# Shaping an antibody against maleylacetoacetate isomerase

The starting design is an antibody Fv, a paired heavy and light variable domain, set against maleylacetoacetate isomerase.

Target: MRLYSYWRSTTSYRVRIALHLKGLAYEPVPINLVEGAQKAPEYAALNPGQGVPTLVLDDGTILTQSMAILEWLEESYPDPALLPTDAAQRAKVRAAALTIAEDVHPVNNLRVIARLKSMGHSQEEAVSWMNDWMLRGFTAFEQLIAPGTAYCFGDTPSLADLCLVPQLYNAHRWGCDLSALARLTEIEALCLRHPAFAAARPENQPEAK

Starting design: VH: EVKLVESEGGLVQPGSSMKFSCTASGFTFNDEDMAWVRQVPGKGLEWVANIDFLGLFMDYLDSLKSRFIISRDNAKNILYLQMSSLKSEDTATYYCARREWYMPLDYWGQGTTLTVSS VL: DIVMTQSQKFMSTSVGDRVSVTCKASQNILFMVAWYQQKPGQSPKALIYSAVIHQSGVPDRFTGSGSGTDFTLTINNVQSEDLAYFCQQALRRTVTFGGGTKLEIK

A model of the two together, with the target as the first chain:
């Protein structure tokens, strides 16, 4: 499998964690978003949304959208499981994951922040925007996850953990005050020591070196 | 191989201005955050300023923000530090450094010395 | 605003010893600490980040530990070239360093 990714991208980070957790080999293909490589005609043919990640399967099938890729990985390689078997419990895990993937990330990506700056908003206003949306999302997320478990929903990582950790990576970059969210930062610390999360970290990717 | 090379230092009088440059090679410069750190003799390390990879976000040590300006030229792979109204306490070795998200300053230049003397 | 304190400015040790360099943050900084080594006439080099994670190429004789406010860099098998160690908080976009700990090697 080939993963078209950008090392700083939180959405690419989600998919890298899943690939490592499931023990799947892949060829990383760097897409430099700063240089606009996602807009090149041959990349746009793979991913019309002009974003990362894109997963190309061995048979040539092209998957886009990090959440769709994660669902495909879970269906195709169900062990170790990222979702429980009960339909209602699966929906709860997805709801937590989607709080990050739908409510936080889209309003905090670099394109939105660049647009705010181009409209004349200050550095302080742009950072406040990012941190306000992240804090609202993390506060809701903390109330959606299982109480008292090592990871978000149990003793092993779930789809929710795969969305949380990359978003916390972004939160630290922008100095988001996580002091009221001790449960989430404890989960983050545990995940950072997990070999699959370690291998997926942005700074450990070849193009970051 | 990551390399960061600061411009030549110097001896200046109080009240003077000076500009350091740092030439970067061996990595994709416009994809990395950068920082300046100084080392005051006998006082250890002191962070001066950060700049993000696009040049949109800058942070400064509070005592320096009225006198020091960090900037970058992504086309030339150069980081700058513009220093004005220099004081004797600005005497230090100045390091250019690359910054990662979880910290650290993972690569440092060799340093360049500024002496501000009356 | 986050002050990093390395209470021991100097430590005497010998080649082959095990030493622990401590660093205390003025407030909870989670796991957000980095450690640096500086040899005479050289710039600092990153050793550890996120309290416990090795920078690329760092020997296993260096081990980071701690969380919250109390952090430790443990150096096993001290070498004749081990000289000064600094901690740094990484919680804020602004950066603060500890005052440093110099090993005096016999």
């Amino acid at each position: 499998m080939r993963l078209y990714s950008y090392w700083r991208s939180t959405t690419s980070y989600r998919v890298r964690i899943a690939l490592h957790l499931k023990g799947l080999a892949y060829e990383p293909v760097p897409i430099n978003l700063v240089e606009g490589a996602q807009k090149a005609p041959e990349y746009a043919a793979l991913n019309p949304g002009q974003g990362v990640p894109t997963l190309v399967l061995d048979d040539g099938t092209i998957l886009t959208q990090s959440m769709a890729i994660l669902e495909w990985l879970e269906e195709s390689y169900p062990d170790p499981a990222l979702l429980p078997t009960d339909a209602a419990q699966r929906a709860k895990v997805r709801a937590a994951a989607l709080t990050i993937a739908e409510d936080v990330h889209p309003v905090n990506n670099l394109r939105v922040i660049a647009r705010l700056k181009s409209m004349g908003h200050s550095q302080e206003e742009a950072v406040s925007w990012m941190n306000d949306w992240m804090l609202r999302g993390f506060t809701a997320f903390e109330q959606l996850i299982a109480p008292g478990t090592a990871y978000c929903f149990g003793d092993t990582p779930s789809l929710a953990d795969l969305c949380l950790v990359p978003q916390l990576y972004n939160a630290h970059r922008w100095g988001c005050d996580l002091s009221a969210l001790a449960r989430l930062t404890e989960i983050e610390a545990l995940c950072l020591r997990h070999p699959a999360f370690a291998a997926a970290r942005p700074e450990n990717q070849p193009e970051a070196k | 191989e990551v390399k960061l090379v600061e411009s030549e230092g110097g001896l200046v009088q109080p009240g003077s201005s000076m500009k350091f440059s740092c030439t970067a090679s061996g990595f994709t410069f416009n994809d990395e955050d950068m920082a300046w750190v100084r080392q005051v003799p006998g006082k250890g390390l002191e962070w001066v300023a950060n700049i993000d990879f696009l040049g949109l976000f800058m942070d400064y040590l509070d005592s320096l923000k009225s006198r020091f300006i960090i900037s970058r030229d992504n086309a030339k792979n150069i980081l700058y530090l513009q220093m004005s109204s220099l004081k004797s306490e600005d005497t230090a070795t100045y390091y250019c450094a690359r910054r990662e998200w979880y910290m650290p300053l993972d690569y440092w230049g060799q340093g360049t010395t500024l002496t501000v003397s009356s | 605003d986050i002050v990093m304190t390395q209470s021991q400015k100097f430590m005497s040790t010998s080649v082959g010893d095990r030493v622990s360099v401590t660093c205390k943050a003025s407030q909870n900084i989670l796991f957000m600490v980095a450690w640096y080594q500086q040899k005479p006439g050289q710039s600092p080099k990153a050793l550890i980040y996120s309290a416990v994670i090795h920078q690329s190429g760092v020997p296993d004789r260096f081990t980071g530990s701690g969380s919250g406010t109390d952090f430790t860099l443990t150096i096993n098998n001290v070498q004749s070239e081990d000289l000064a160690y600094f901690c740094q908080q990484a919680l804020r976009r602004t950066v603060t360093f500890g005052g440093g700990t110099k090993l005096e090697i016999k």

Binder residues carry H: or L: for the heavy or light chain, and target residues have no prefix. Numbering runs sequentially along each chain. Every structure here is computed, and every statement about binding comes from a predicted rating of the interface, not from a measurement.

CDR-H1 lies against the target's Y6–R8 loop and pairs with R173. CDR-H2 covers V34 and a helical surface that includes L110, I113 and V127. CDR-H3 reaches Y169 and H172, while the light chain runs along T185–L192 and out to R201 and E203.

## 1. What does H:D31→A do?

It leaves the design far less likely to bind, by the model. In CDR-H1, the aspartate rests against Y6 and W7 and hydrogen-bonds to both. Alanine is probably too small to hold this loop, though the variant has no reliable pose to confirm that.

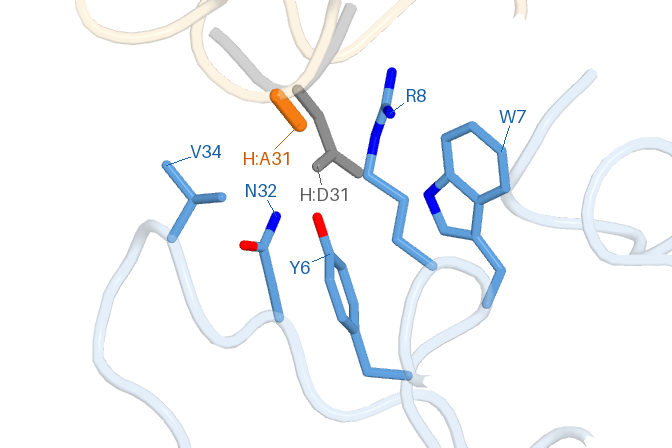
H:D31→A overlaid on the earlier pose near Y6, W7 and R8, with the old side chain gray, the new one orange and target residues blue. Dashes in these pictures mark polar contacts in a single prediction; the description keeps to bonds found in a majority of the models.

## 2. How does H:D31→G/H:F53→Y/L:Y49→N/L:L91→D fare?

It scores far below the starting design, and the model cannot place it with confidence. The substitutions alter contacts with Y6 and W7, with V34 and L110, and with R201 and E203. Removing the H:31 side chain could be enough, given round 1, but none is isolated.

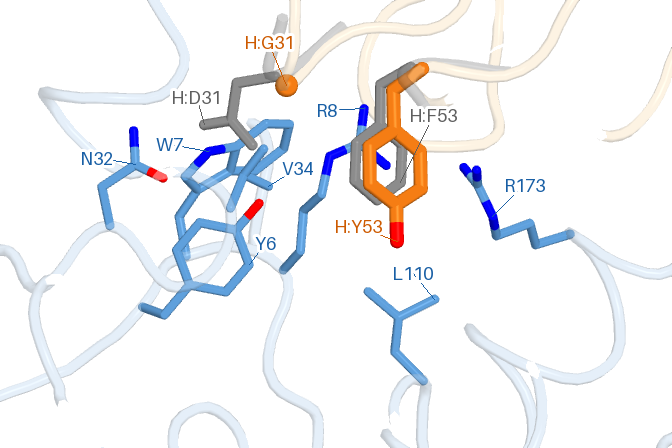
H:F53→Y and H:D31→G overlaid on the earlier pose near Y6, W7, V34 and L110.

## 3. What happens with H:W101→G?

The design is predicted to bind far more tightly and becomes the current lead. The CDR-H3 tryptophan lies against Y169 and R173, whereas glycine only grazes R8 and R173. Other contacts disappear too, so the contacts do not explain the gain. Glycine may let the loop settle more comfortably.

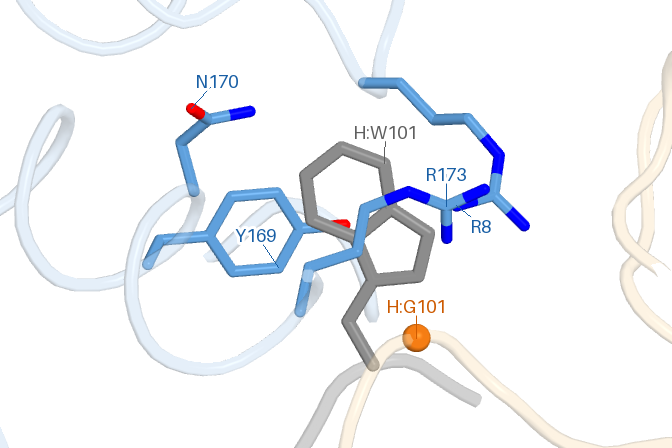
H:W101→G beside R8, Y169 and R173.

## 4. And L:V52→F?

This scores above the current lead and replaces it. Valine in CDR-L2 hardly reaches R193, but phenylalanine spreads over A189, L192 and R193, and L:I53 now meets L192. Covering this largely nonpolar helix face plausibly outweighs the loss of the H:E32 salt bridge to R8.

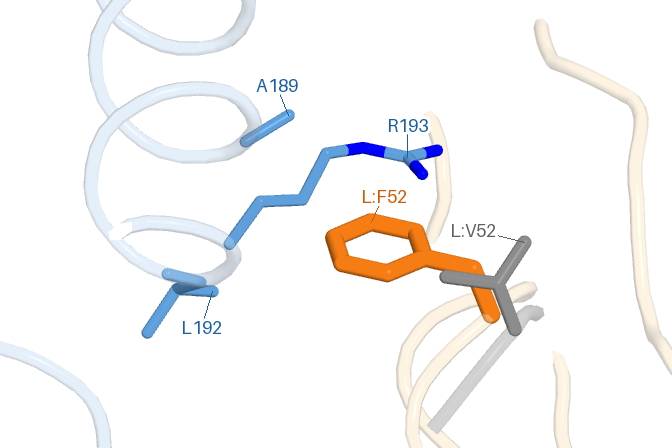
L:V52→F beside A189, L192 and R193.

## 5. What comes of H:G101→P?

Predicted binding is far weaker, with no dependable pose. The glycine only brushes R173, so there is little contact to lose. Proline restricts the backbone and lacks an amide hydrogen, which may rule out the shape CDR-H3 needs.

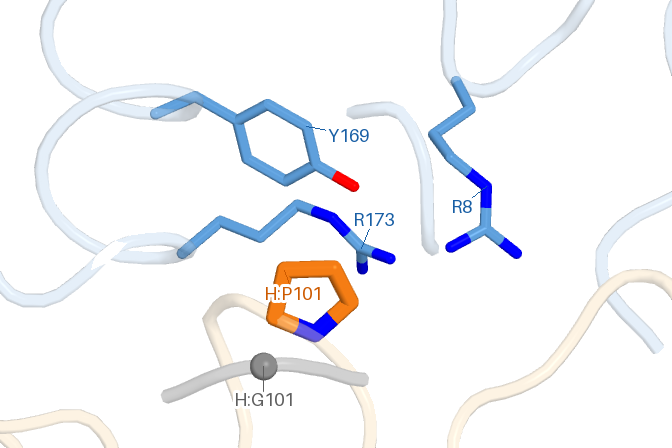
H:G101→P overlaid on the earlier pose near R8, Y169 and R173.

## 6. Does H:N30→L matter?

The design scores about level with the current lead, which stays. Leucine keeps this CDR-H1 position's contact with V34 and adds E35. Nearby, H:E32 regains its salt bridge to R8 while H:D31 and H:E100 lose theirs, so the changes may cancel.

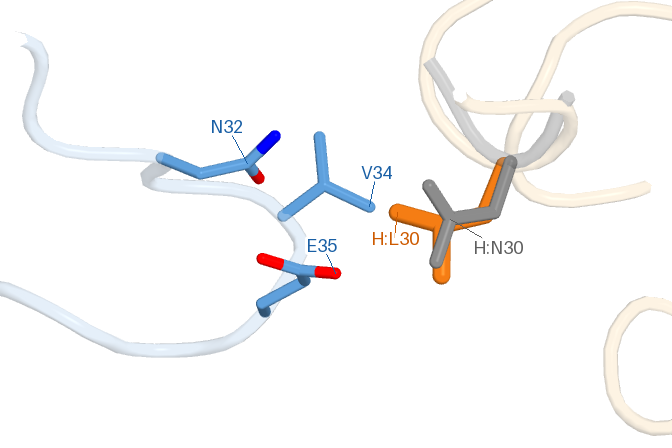
H:N30→L beside N32, V34 and E35.

## 7. What about H:F57→V/H:E100→L/H:Y102→W/L:L91→V?

By the model, this variant is far less likely to bind. H:F57 in CDR-H2 fills a broad patch formed by I113, K117, Q123, A126, V127, M130 and W174, of which valine reaches only Q123. H:L100 gives up salt bridges to R8 and R173, H:W102 adds contact with R173, and L:91 stays peripheral. The emptied patch is a likely cause, though it is not tested alone.

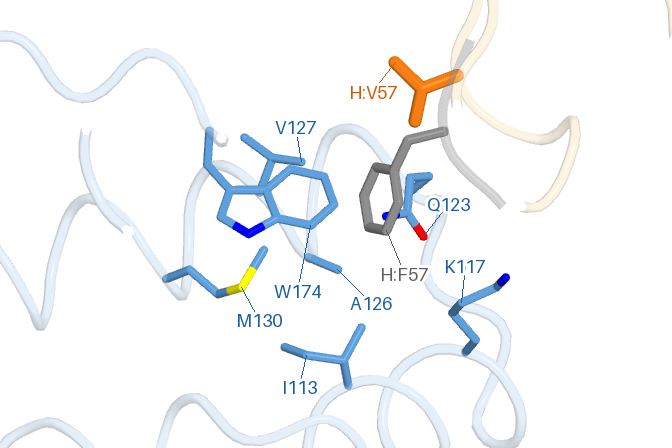
H:F57→V beside I113, Q123, V127, M130 and W174.

## 8. Where does H:F27→N/H:N30→Y/L:F31→Y/L:F52→Y land?

It scores far below the current lead. New hydrogen bonds form from H:N27 to the K209 backbone, H:Y30 to N32, and L:Y31 to T185 and E188. Yet both light-chain rings leave L192, and L:Y52 also leaves A189. Polar bonds may be a poor trade for that nonpolar cover, but the substitutions cannot be judged separately.

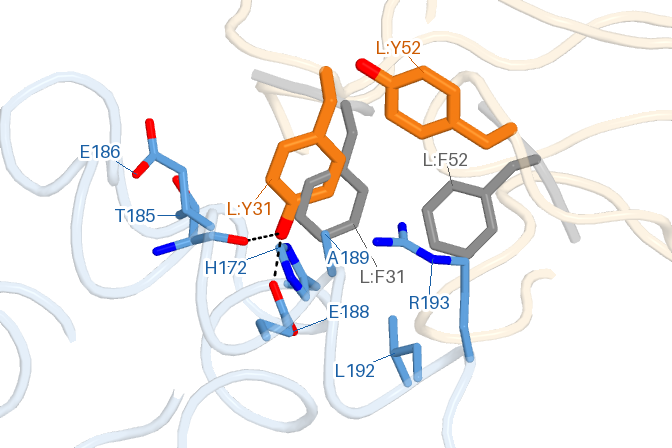
L:F31→Y and L:F52→Y beside T185, E188, A189, L192 and R193.

## 9. What is the effect of H:D31→E/H:E32→F/H:E100→G/L:R92→K?

The variant is predicted to bind more tightly, and all four substitutions pass into the current lead. H:E31 still meets Y6 and W7 and adds a hydrogen bond to N32, while H:F32 settles against W7. H:G100 drops the salt bridges to R8 and R173, and L:K92 remains marginal. H:Y102 leaves H172 and gains L192, R201 and a hydrogen bond to Y13. Better aromatic packing may contribute, but the credit belongs to the set.

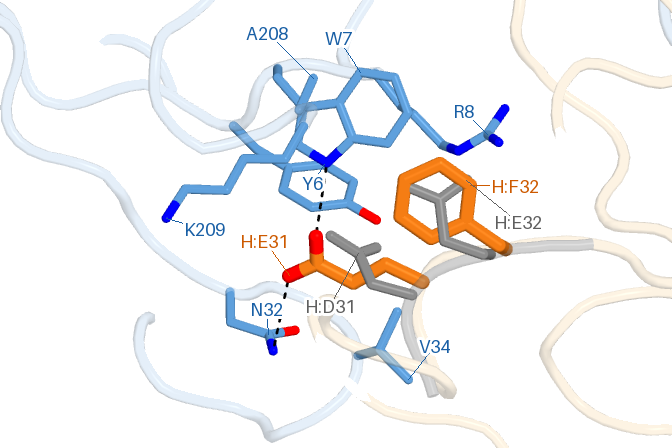
H:D31→E and H:E32→F beside Y6, W7, R8 and N32.

## 10. How does H:G100→D compare?

It scores below the current lead. Unlike glycine, the CDR-H3 aspartate contacts W7 and forms a salt bridge with R8, but L:Y49 loses its hydrogen bond to R201. The new pair may not repay the cost of shedding water and constraining the loop.

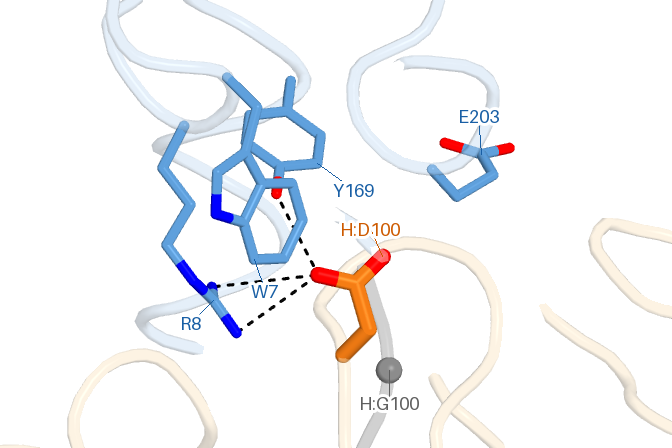
H:G100→D beside W7 and R8.

## 11. What follows from L:L30→N?

Predicted binding is essentially unchanged, and the leucine is kept. Asparagine in CDR-L1 holds T185 but loses L178, while L:N28 picks up S179. This edge of the interface seems to accept polar and nonpolar contacts alike.

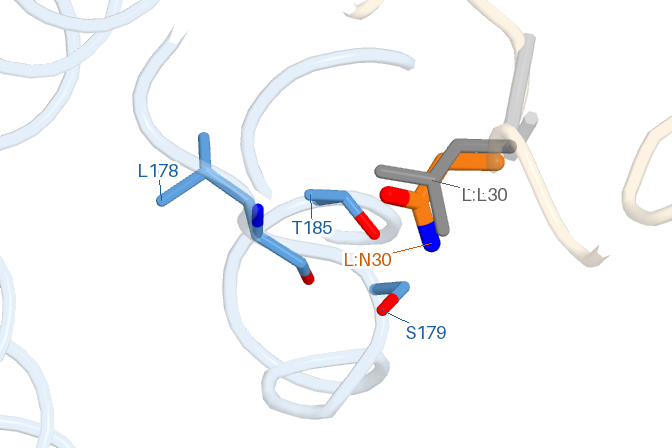
L:L30→N beside L178, S179 and T185.

## 12. What does H:F53→N change?

The design is about as likely to bind as before, by the model, and the current lead stands. The CDR-H2 ring lies against V34, L110 and R173, while asparagine just hydrogen-bonds to R173. That bond may compensate, or the ring may contribute less than its contacts suggest.

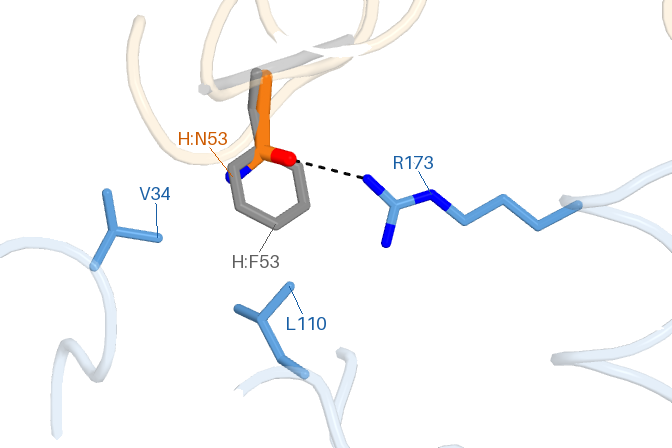
H:F53→N beside V34, L110 and R173.

## 13. And L:L30→M?

It scores about the same as the current lead and is not carried forward. Methionine, similarly nonpolar, meets L178 and T185 just as leucine does, which again suggests a tolerant position.

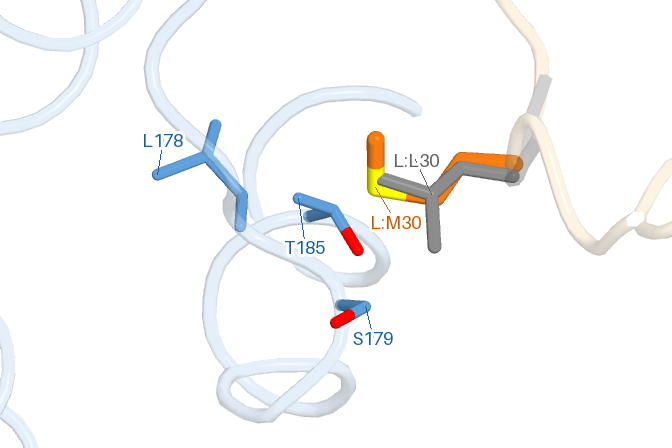
L:L30→M beside L178 and T185.

## 14. How does H:D33→V/H:F53→Y/H:Y102→R/L:F52→H turn out?

It is predicted to bind far more weakly and has no trustworthy pose. Valine cannot keep the salt bridge to R173, and arginine replaces a ring seated among Y169, L192, R201 and E203. Both phenylalanines become more polar as well. Any of these could contribute.

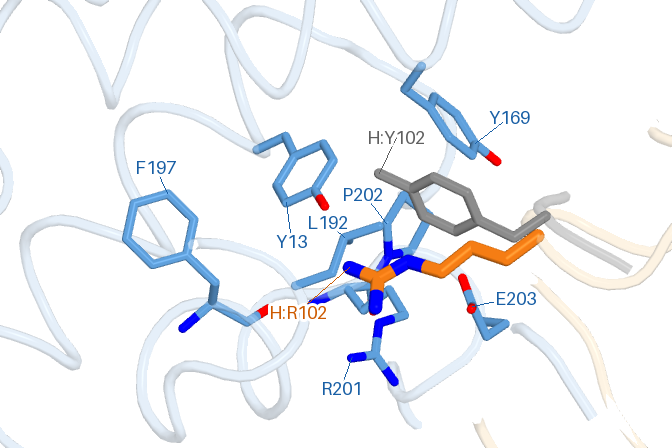
H:Y102→R overlaid on the earlier pose near Y13, Y169, L192 and R201.

## 15. What results from H:E31→L?

The score hardly moves, so glutamate stays. Leucine loses the hydrogen bonds to W7 and N32, but lies against Y6, W7 and E207 and keeps the backbone bond to R8. Together with round 1, this suggests that H:31 needs enough side chain to cover the loop more than it needs a charge.

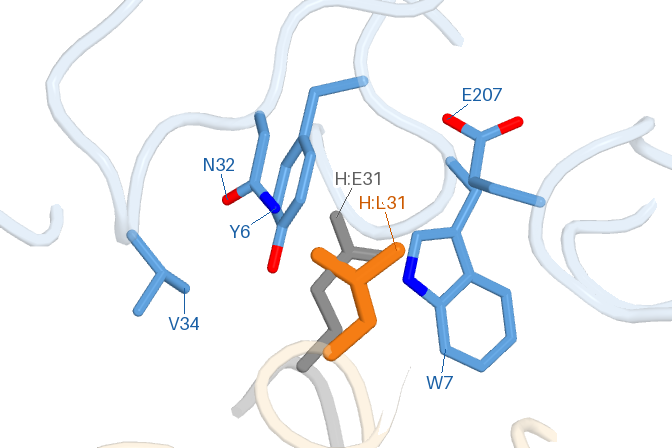
H:E31→L beside Y6, W7, N32 and E207.

## 16. What does H:G101→W do now?

It is predicted to bind about as tightly as the current lead, which keeps glycine. Tryptophan now contacts R8, Y13, Y169, P202 and E203, while H:Y102 trades Y13, R201 and E203 for H172 and E188. The large gap of round 3 does not recur, so the cost of this ring appears to depend on its surroundings, perhaps including the new H:G100.

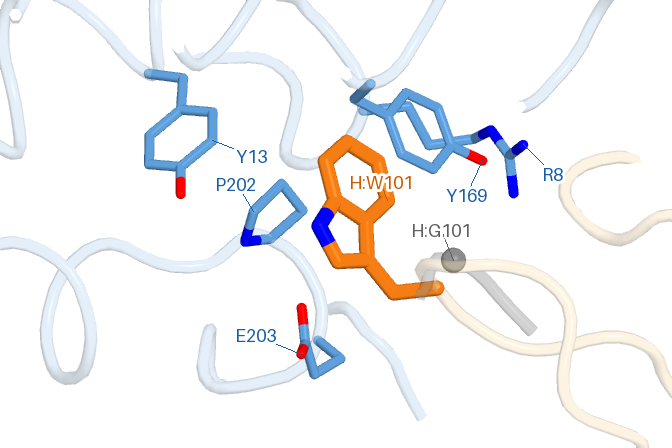
H:G101→W beside R8, Y13, Y169, P202 and E203.

## 17. What happens with H:D33→Y?

By the model, the variant is less likely to bind. Tyrosine in CDR-H1 rests against R173 but cannot form the aspartate's salt bridge, and H:F53 loses its contact with R173 too. The charge pair is probably worth more here than a ring.

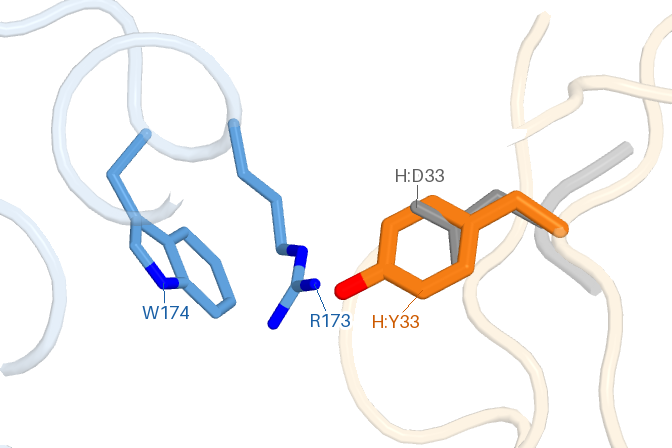
H:D33→Y beside R173 and W174.

## What does this target want from a binder?

The best design is the one from round 9, which scores far above the start and has a confidently predicted interface. It carries H:D31→E/H:E32→F/H:E100→G/H:W101→G/L:V52→F/L:R92→K.

Final design: VH: EVKLVESEGGLVQPGSSMKFSCTASGFTFNEFDMAWVRQVPGKGLEWVANIDFLGLFMDYLDSLKSRFIISRDNAKNILYLQMSSLKSEDTATYYCARRGGYMPLDYWGQGTTLTVSS VL: DIVMTQSQKFMSTSVGDRVSVTCKASQNILFMVAWYQQKPGQSPKALIYSAFIHQSGVPDRFTGSGSGTDFTLTINNVQSEDLAYFCQQALKRTVTFGGGTKLEIK

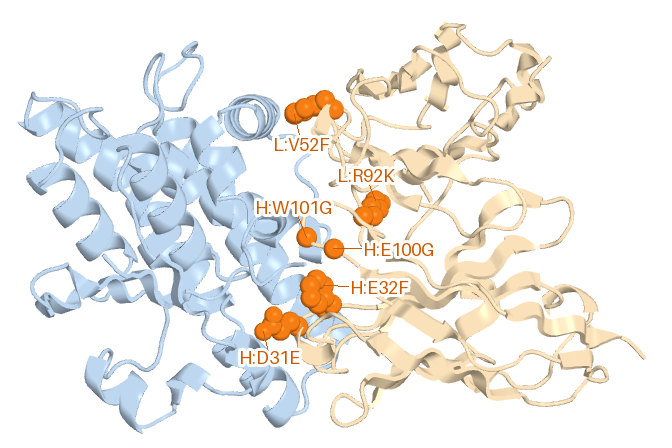
The final complex, with the target pale blue, the binder pale orange and side chains that differ from the start as orange spheres.

The predictions favor a side chain at H:31 large enough to cover Y6 and W7, an aspartate at H:33 facing R173, and phenylalanine at L:52 over A189 and R193. They are also consistent with keeping H:F32 on W7, H:F57 on the I113–M130 patch, H:Y102 by Y169 and L:F31 on L192, although those positions change only in groups.

In CDR-H3, the model favors glycine at H:100 and H:101, with tryptophan at H:101 acceptable in the final surroundings. H:30, H:53 and L:30 tolerate the single substitutions tried.

The predictions argue against alanine at H:31, tyrosine at H:33, aspartate at H:100 and proline at H:101. They also caution against adding a hydrogen bond or salt bridge for its own sake, since an extra contact does not reliably mean tighter predicted binding.